Fitting a nanobody to the helical face of a DUF86 protein

A helical surface mixing greasy side chains with polar and charged ones poses a chemical problem: a binder must cover the first kind without stranding the second away from water. The target here is a DUF86 domain-containing protein from Rhodospirillales. Every structure and outcome below is computed, and none comes from a binding measurement.

Target sequence: MTRDFVDYLADMLDYAEKARAFVGAMTPGELSADEKTYLATVRAIEIVGEAARHIPPEFRDRFPAIPWRQMVAMRNILAHNYEGADPKIIHRTATANLSDLIALLPEAIAAAKGE

Starting nanobody: EVQLVESGGGLVQAGDSLRLSCTASGRDFSKQIMAWFRQAPGKEREFVSVIAVFFLLTDYADSVRGRFSISADSAKNTVYLQMNSLKPEDTAVYYCAVDDGSPDDPNAGNDEFSHWGQGTQVTVSS

Predicted complex (target, then binder):
Amino acid sequence: MTRDFVDYLADMLDYAEKARAFVGAMTPGELSADEKTYLATVRAIEIVGEAARHIPPEFRDRFPAIPWRQMVAMRNILAHNYEGADPKIIHRTATANLSDLIALLPEAIAAAKGE
Amino acid sequence: EVQLVESGGGLVQAGDSLRLSCTASGRDFSKQIMAWFRQAPGKEREFVSVIAVFFLLTDYADSVRGRFSISADSAKNTVYLQMNSLKPEDTAVYYCAVDDGSPDDPNAGNDEFSHWGQGTQVTVSS
């Protein structure tokens, strides 16, 4: 069965929050040295991007502040370049860029449910 | 609308370095997905490198990984391709491309690029 795109929006929020929580208060150096946490964080970020692929273009247009295509590109890049992803970039993504996404998604989820 | 201007090509010797530039005009640079492709005579155009500018995440074709490096300077709306340890096999016309996600572009997808530069020739002599 095809999943409702509301569920994909919820997955984006859930995994963005997970990625941020996994990093927590770690520095980029601490993240780089903690292979388990690094891999879990990268996987959570990939899931955010994979879920974003399933959001209809018409809906994406209503929320232009969300970087939809950048998140899809993020997933594609991380899936192919798993050994080369810069820990400083992963750290910034999880702590800064995804915080902006987390702030925007509740409104998008509410809009999708009101359909 | 996005306009792309490449520069920095030329003739170099094997082992040399060269830096290509691609300046994008038009829409918000931070939302660009920009890439380099190349085409050698008699060959199909092949992927070289990509950057998702918003995240600064990068990827490379296996043939250039470790030798080439892509980067972005948002103040100049410019993406660079630093090419080190050049080989005769790197000889090609190098094209800059952008996937800006325009809804009107039938090629706008996560694997397809909607706008292309004119290309810049890189020739590596042995």

Numbering runs sequentially along each chain, not by an antibody scheme. At the start, the nanobody's CDR1 loop lies by target Q70, CDR2 reaches target M74 and I77, and D99 in CDR3 forms a salt bridge with target R69. Each design makes swaps in the parent, the best nanobody so far, and is compared with it.

Problem: What does F55I do in CDR2?

Solution: It is predicted to weaken binding greatly. The phenylalanine rests against target Q70, M71, M74, T93 and N97, while isoleucine reaches only M74 and N97. A smaller, branched hydrophobe apparently cannot replace the broad ring.

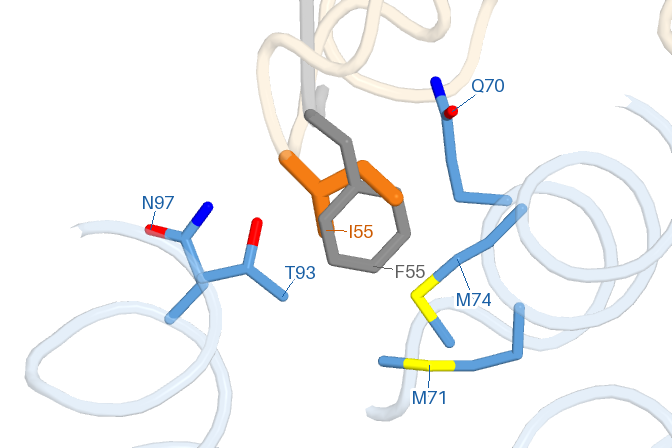
F55I beside target Q70, M71, M74, T93 and N97, with the old side chain gray, the new one orange and target residues blue. In every panel, a dashed line is a polar contact in that particular model; some don't hold up in repeat predictions, and the text doesn't count them.

Problem: How does L57F in CDR2 fare with D100M and A108K in CDR3?

Solution: The design is inferior by the score. F57 keeps the leucine's contacts with target M74, I77, L78 and I89 and adds I90. Position 100 still only grazes target R69, and 108 has no steady partner. The contacts do not explain the decline.

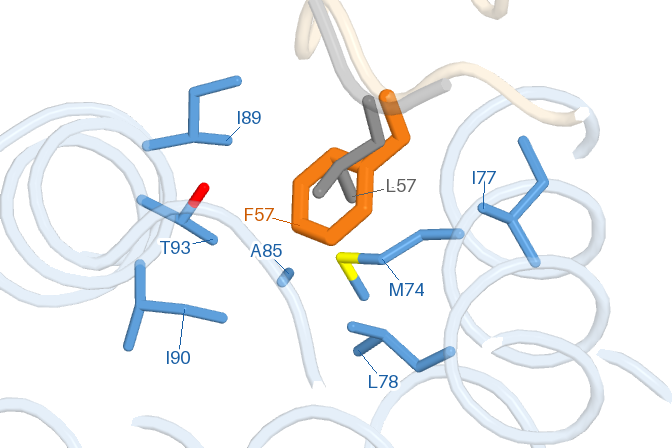
L57F among target M74, I77, L78, I89 and I90.

Problem: What follows from P103S in CDR3?

Solution: This swap is predicted to be beneficial and enters the parent. Proline has no stable contact and serine merely brushes target R69, but the nanobody's D105 gains a backbone hydrogen bond to that arginine. Its L56 and P106 also meet target I89 and P57, respectively. Removing proline's rigid ring may let the loop settle differently.

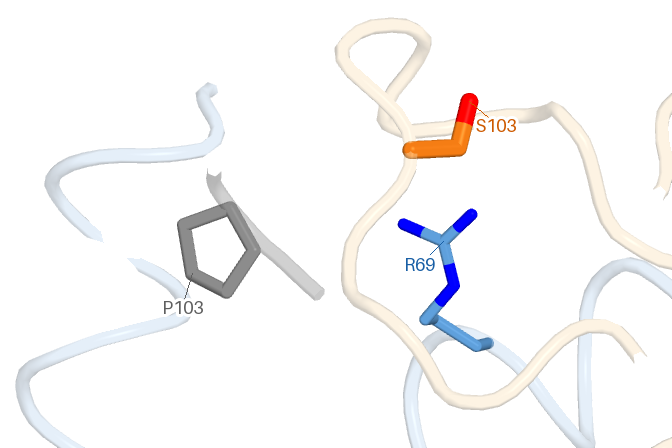
P103S near target R69, with the old binder laid onto the new pose.

Problem: What happens with K31Y in CDR1, T58F in CDR2 and G101A in CDR3?

Solution: Together they are predicted to be strongly deleterious. Y31 adds contact with target P67 and a hydrogen bond to the backbone of target A65. However, position 58 loses its backbone bond to target N81, and A101 still hardly meets target R69. Nanobody R65 and D105 lose hydrogen bonds too. No single swap can be blamed.

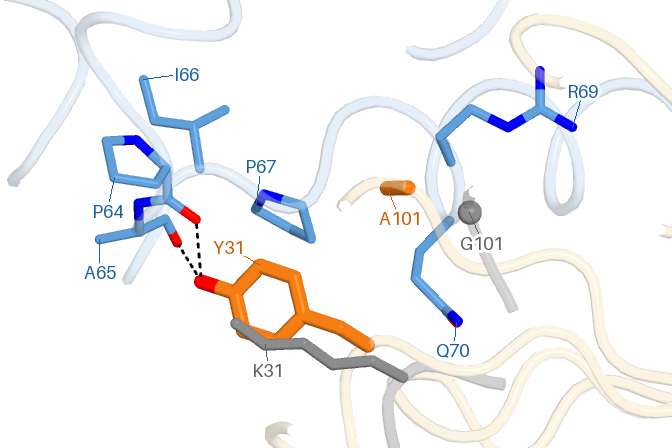
K31Y and G101A near target A65, P67, R69 and Q70.

Problem: How do I33M, L56F and N107D, one in each CDR, work together?

Solution: By the score, they are far inferior. M33 stays against target A73, while position 56 moves from target I89 to R92. D107 gives up the asparagine's hydrogen bonds to target R53 and R60 and only skims N76. These losses may contribute, but the swaps are not separated.

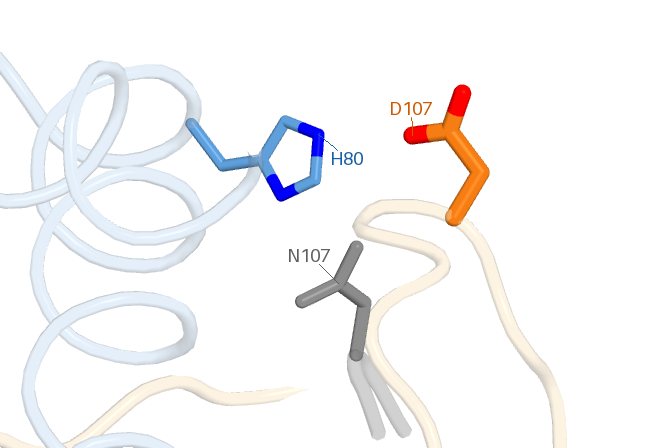
N107D near target H80, with the old binder laid onto the new pose.

Problem: What is the effect of K31S in CDR1?

Solution: It is predicted to be neutral, and the parent stays. Both residues bond to target Q70 through their backbone, which probably explains why the lysine side chain is dispensable.

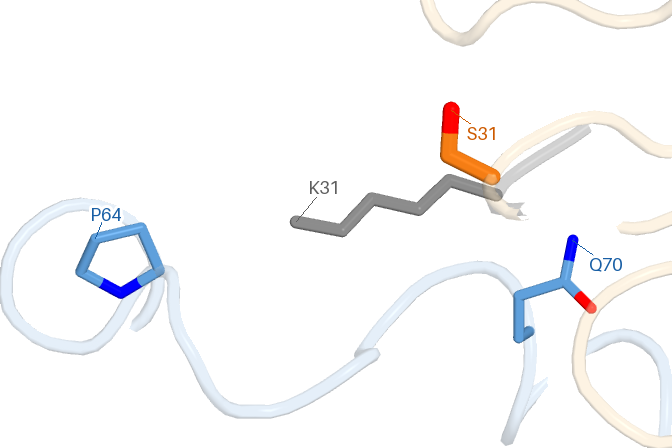
K31S beside target P64 and Q70.

Problem: What comes of F55Q and L57V in CDR2 with S103Y in CDR3?

Solution: Binding is predicted to weaken sharply. The complex cannot be modelled with confidence, so the new contacts are unknown. Shrinking both residues that cover target M74 is a plausible cause, though Y103 may share the responsibility.

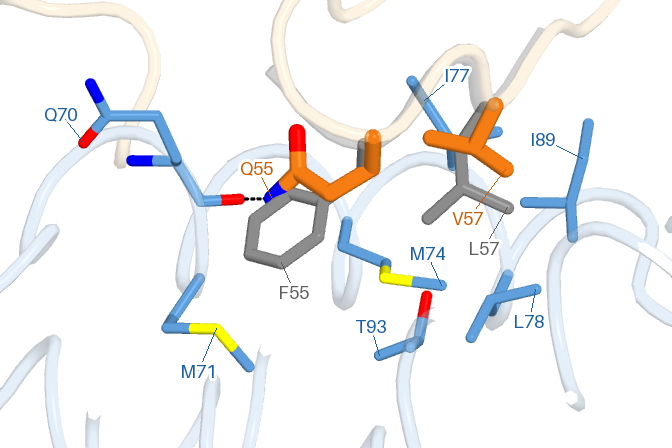
F55Q and L57V with target Q70, M71, M74, I77, L78, I89 and T93.

Problem: How does G101S fare in CDR3?

Solution: The swap is predicted to be deleterious. Either residue only grazes target R69, yet the three contacts that arrived with P103S, from nanobody L56, D105 and P106, disappear. Glycine may permit a backbone shape that suits this version of the loop.

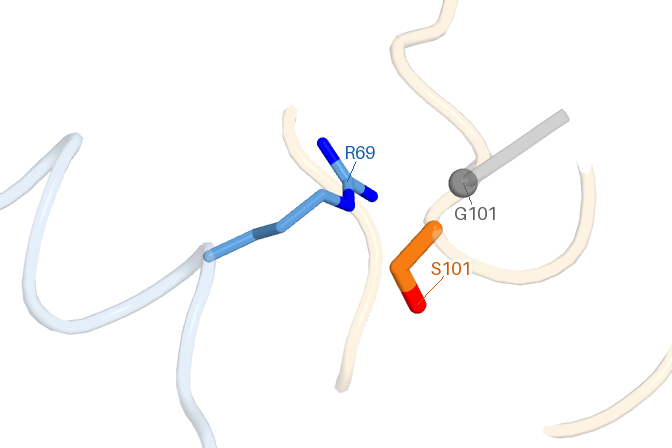
G101S next to target R69.

Problem: What does F55S do in CDR2?

Solution: It is far inferior by the score. Of the ring's partners, serine retains only target M74, and a new backbone hydrogen bond to target R92 does not compensate. As with isoleucine, lost coverage is the likely reason.

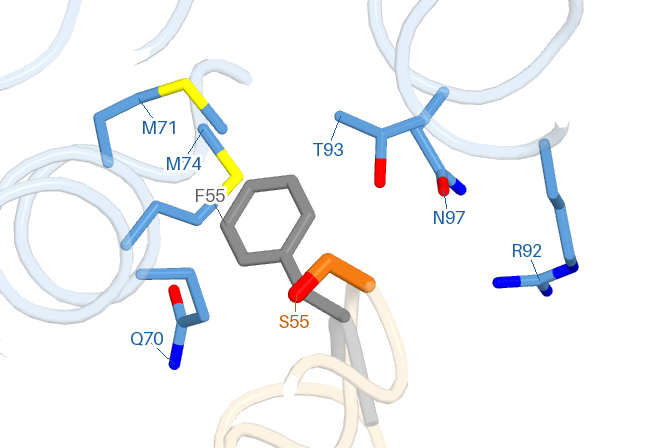
F55S among target Q70, M71, M74, R92, T93 and N97.

Problem: What if CDR3 takes G101S, P106F and N110V together?

Solution: The combination is predicted to be neutral and is not kept. Position 106 leaves target P57 and R60 to lie across R69, V72, A73 and N76. S101 remains marginal, V110 loses a hydrogen bond to target N76, and nanobody N107 releases target R53 and R60. The new packing may offset these losses and the cost of G101S.

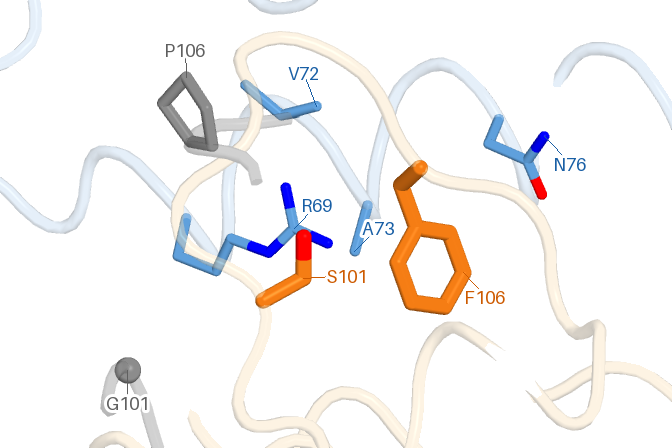
P106F and G101S by target R69, V72, A73 and N76, with the old binder laid onto the new pose.

Problem: What is the effect of K31M in CDR1?

Solution: It is predicted to strengthen binding and is carried forward. Methionine keeps the backbone bond to target Q70 and adds contact with P67, whose nonpolar ring plausibly suits an uncharged, flexible chain. Nanobody V53 and F54 also gain backbone bonds to target Q70. Y31 reaches the same proline, but its companion swaps obscure its own effect.

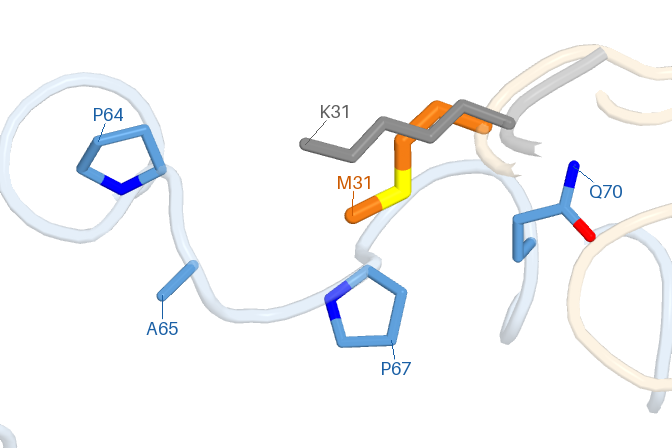
K31M near target P64, A65, P67 and Q70.

Problem: How does A52L in CDR2 combine with N107S and E112T in CDR3?

Solution: This design is superior by the score, and all three swaps join the parent. Where alanine scarcely reaches the helix, leucine sits against target Q70, A73, M74 and I77. S107 gives up target R53 and R60, and position 112 has no steady contact either way. Filling space at 52 is an attractive explanation, but that swap is never tested alone.

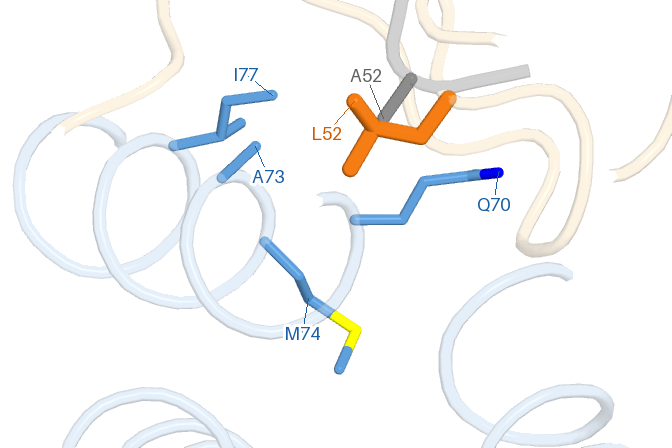
A52L against target Q70, A73, M74 and I77.

Problem: What does P106F do alone in CDR3?

Solution: Its predicted effect is neutral, so proline stays. In this parent, P106 already lies on target R69, V72 and A73, with a backbone bond to N76. Phenylalanine keeps all but V72, and nanobody D105 loses its bond to target N76. The larger ring seems to add nothing.

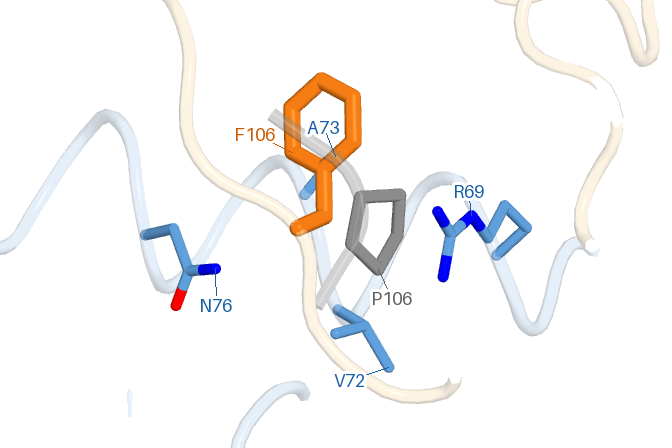
P106F beside target R69, V72, A73 and N76.

Problem: How do L57I and T58I in CDR2 fare with D104L in CDR3?

Solution: The set is predicted to be deleterious. I57 keeps target M74 and I77 but loses L78 and I89. I58 picks up that I89 contact, and L104 meets target R60, R69 and V72. Meanwhile, nanobody F54 and F55 lose backbone bonds to target R92, so a less snug CDR2 may outweigh the gains.

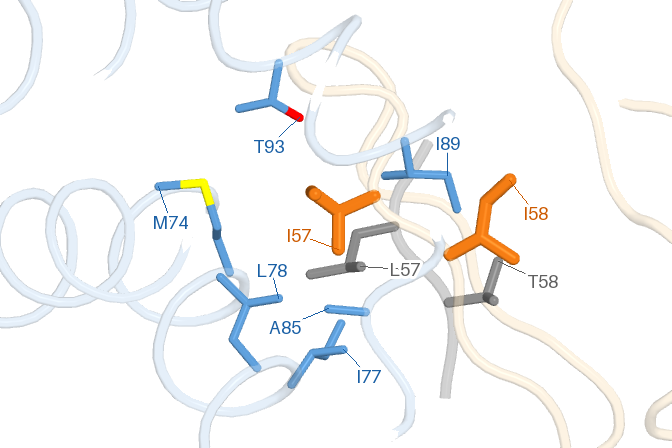
L57I and T58I near target M74, I77, L78 and I89.

Problem: What follows from Q32L in CDR1?

Solution: It is predicted to be neutral and is not adopted. Glutamine's backbone bonds to target Q70, whereas leucine only brushes that residue, suggesting this contact matters little.

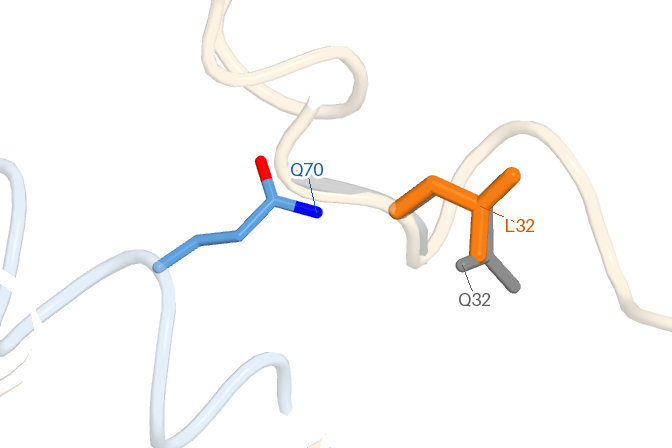
Q32L next to target Q70.

The best design overall carries K31M, A52L, P103S, N107S and E112T. It is far superior to the start by the score, with a confidently predicted interface.

Final nanobody: EVQLVESGGGLVQAGDSLRLSCTASGRDFSMQIMAWFRQAPGKEREFVSVILVFFLLTDYADSVRGRFSISADSAKNTVYLQMNSLKPEDTAVYYCAVDDGSSDDPSAGNDTFSHWGQGTQVTVSS

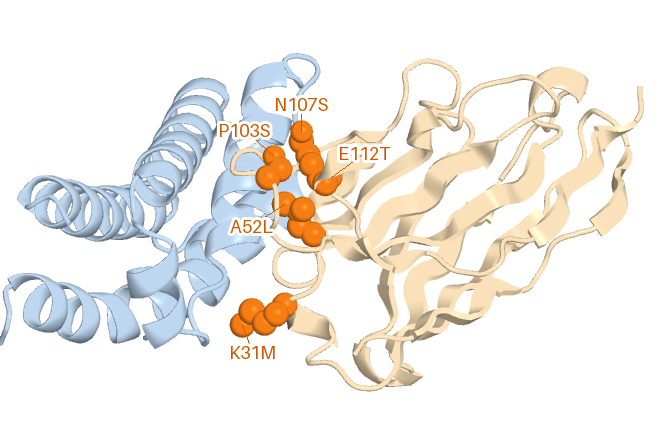
The final complex, with the target pale blue, the nanobody pale orange and side chains that differ from the start as orange spheres.

For this target, the predictions favor a hydrophobic CDR2, led by a broad aromatic ring at 55 over target M71, M74 and T93. Leucines at 52 and 57 extend that cover to target I77, though their support comes from combined swaps. Methionine at 31 suits target P67. Around this core, nanobody backbone groups bond to target Q70 and R92, while the acidic D99 and the backbone of S103 hold target R69. Proline suffices at 106.

The predictions argue against smaller residues at 55, proline at 103 and serine alone at 101. They also give no reason to add bulk for its own sake, since extra contacts repeatedly appear in designs that score no better.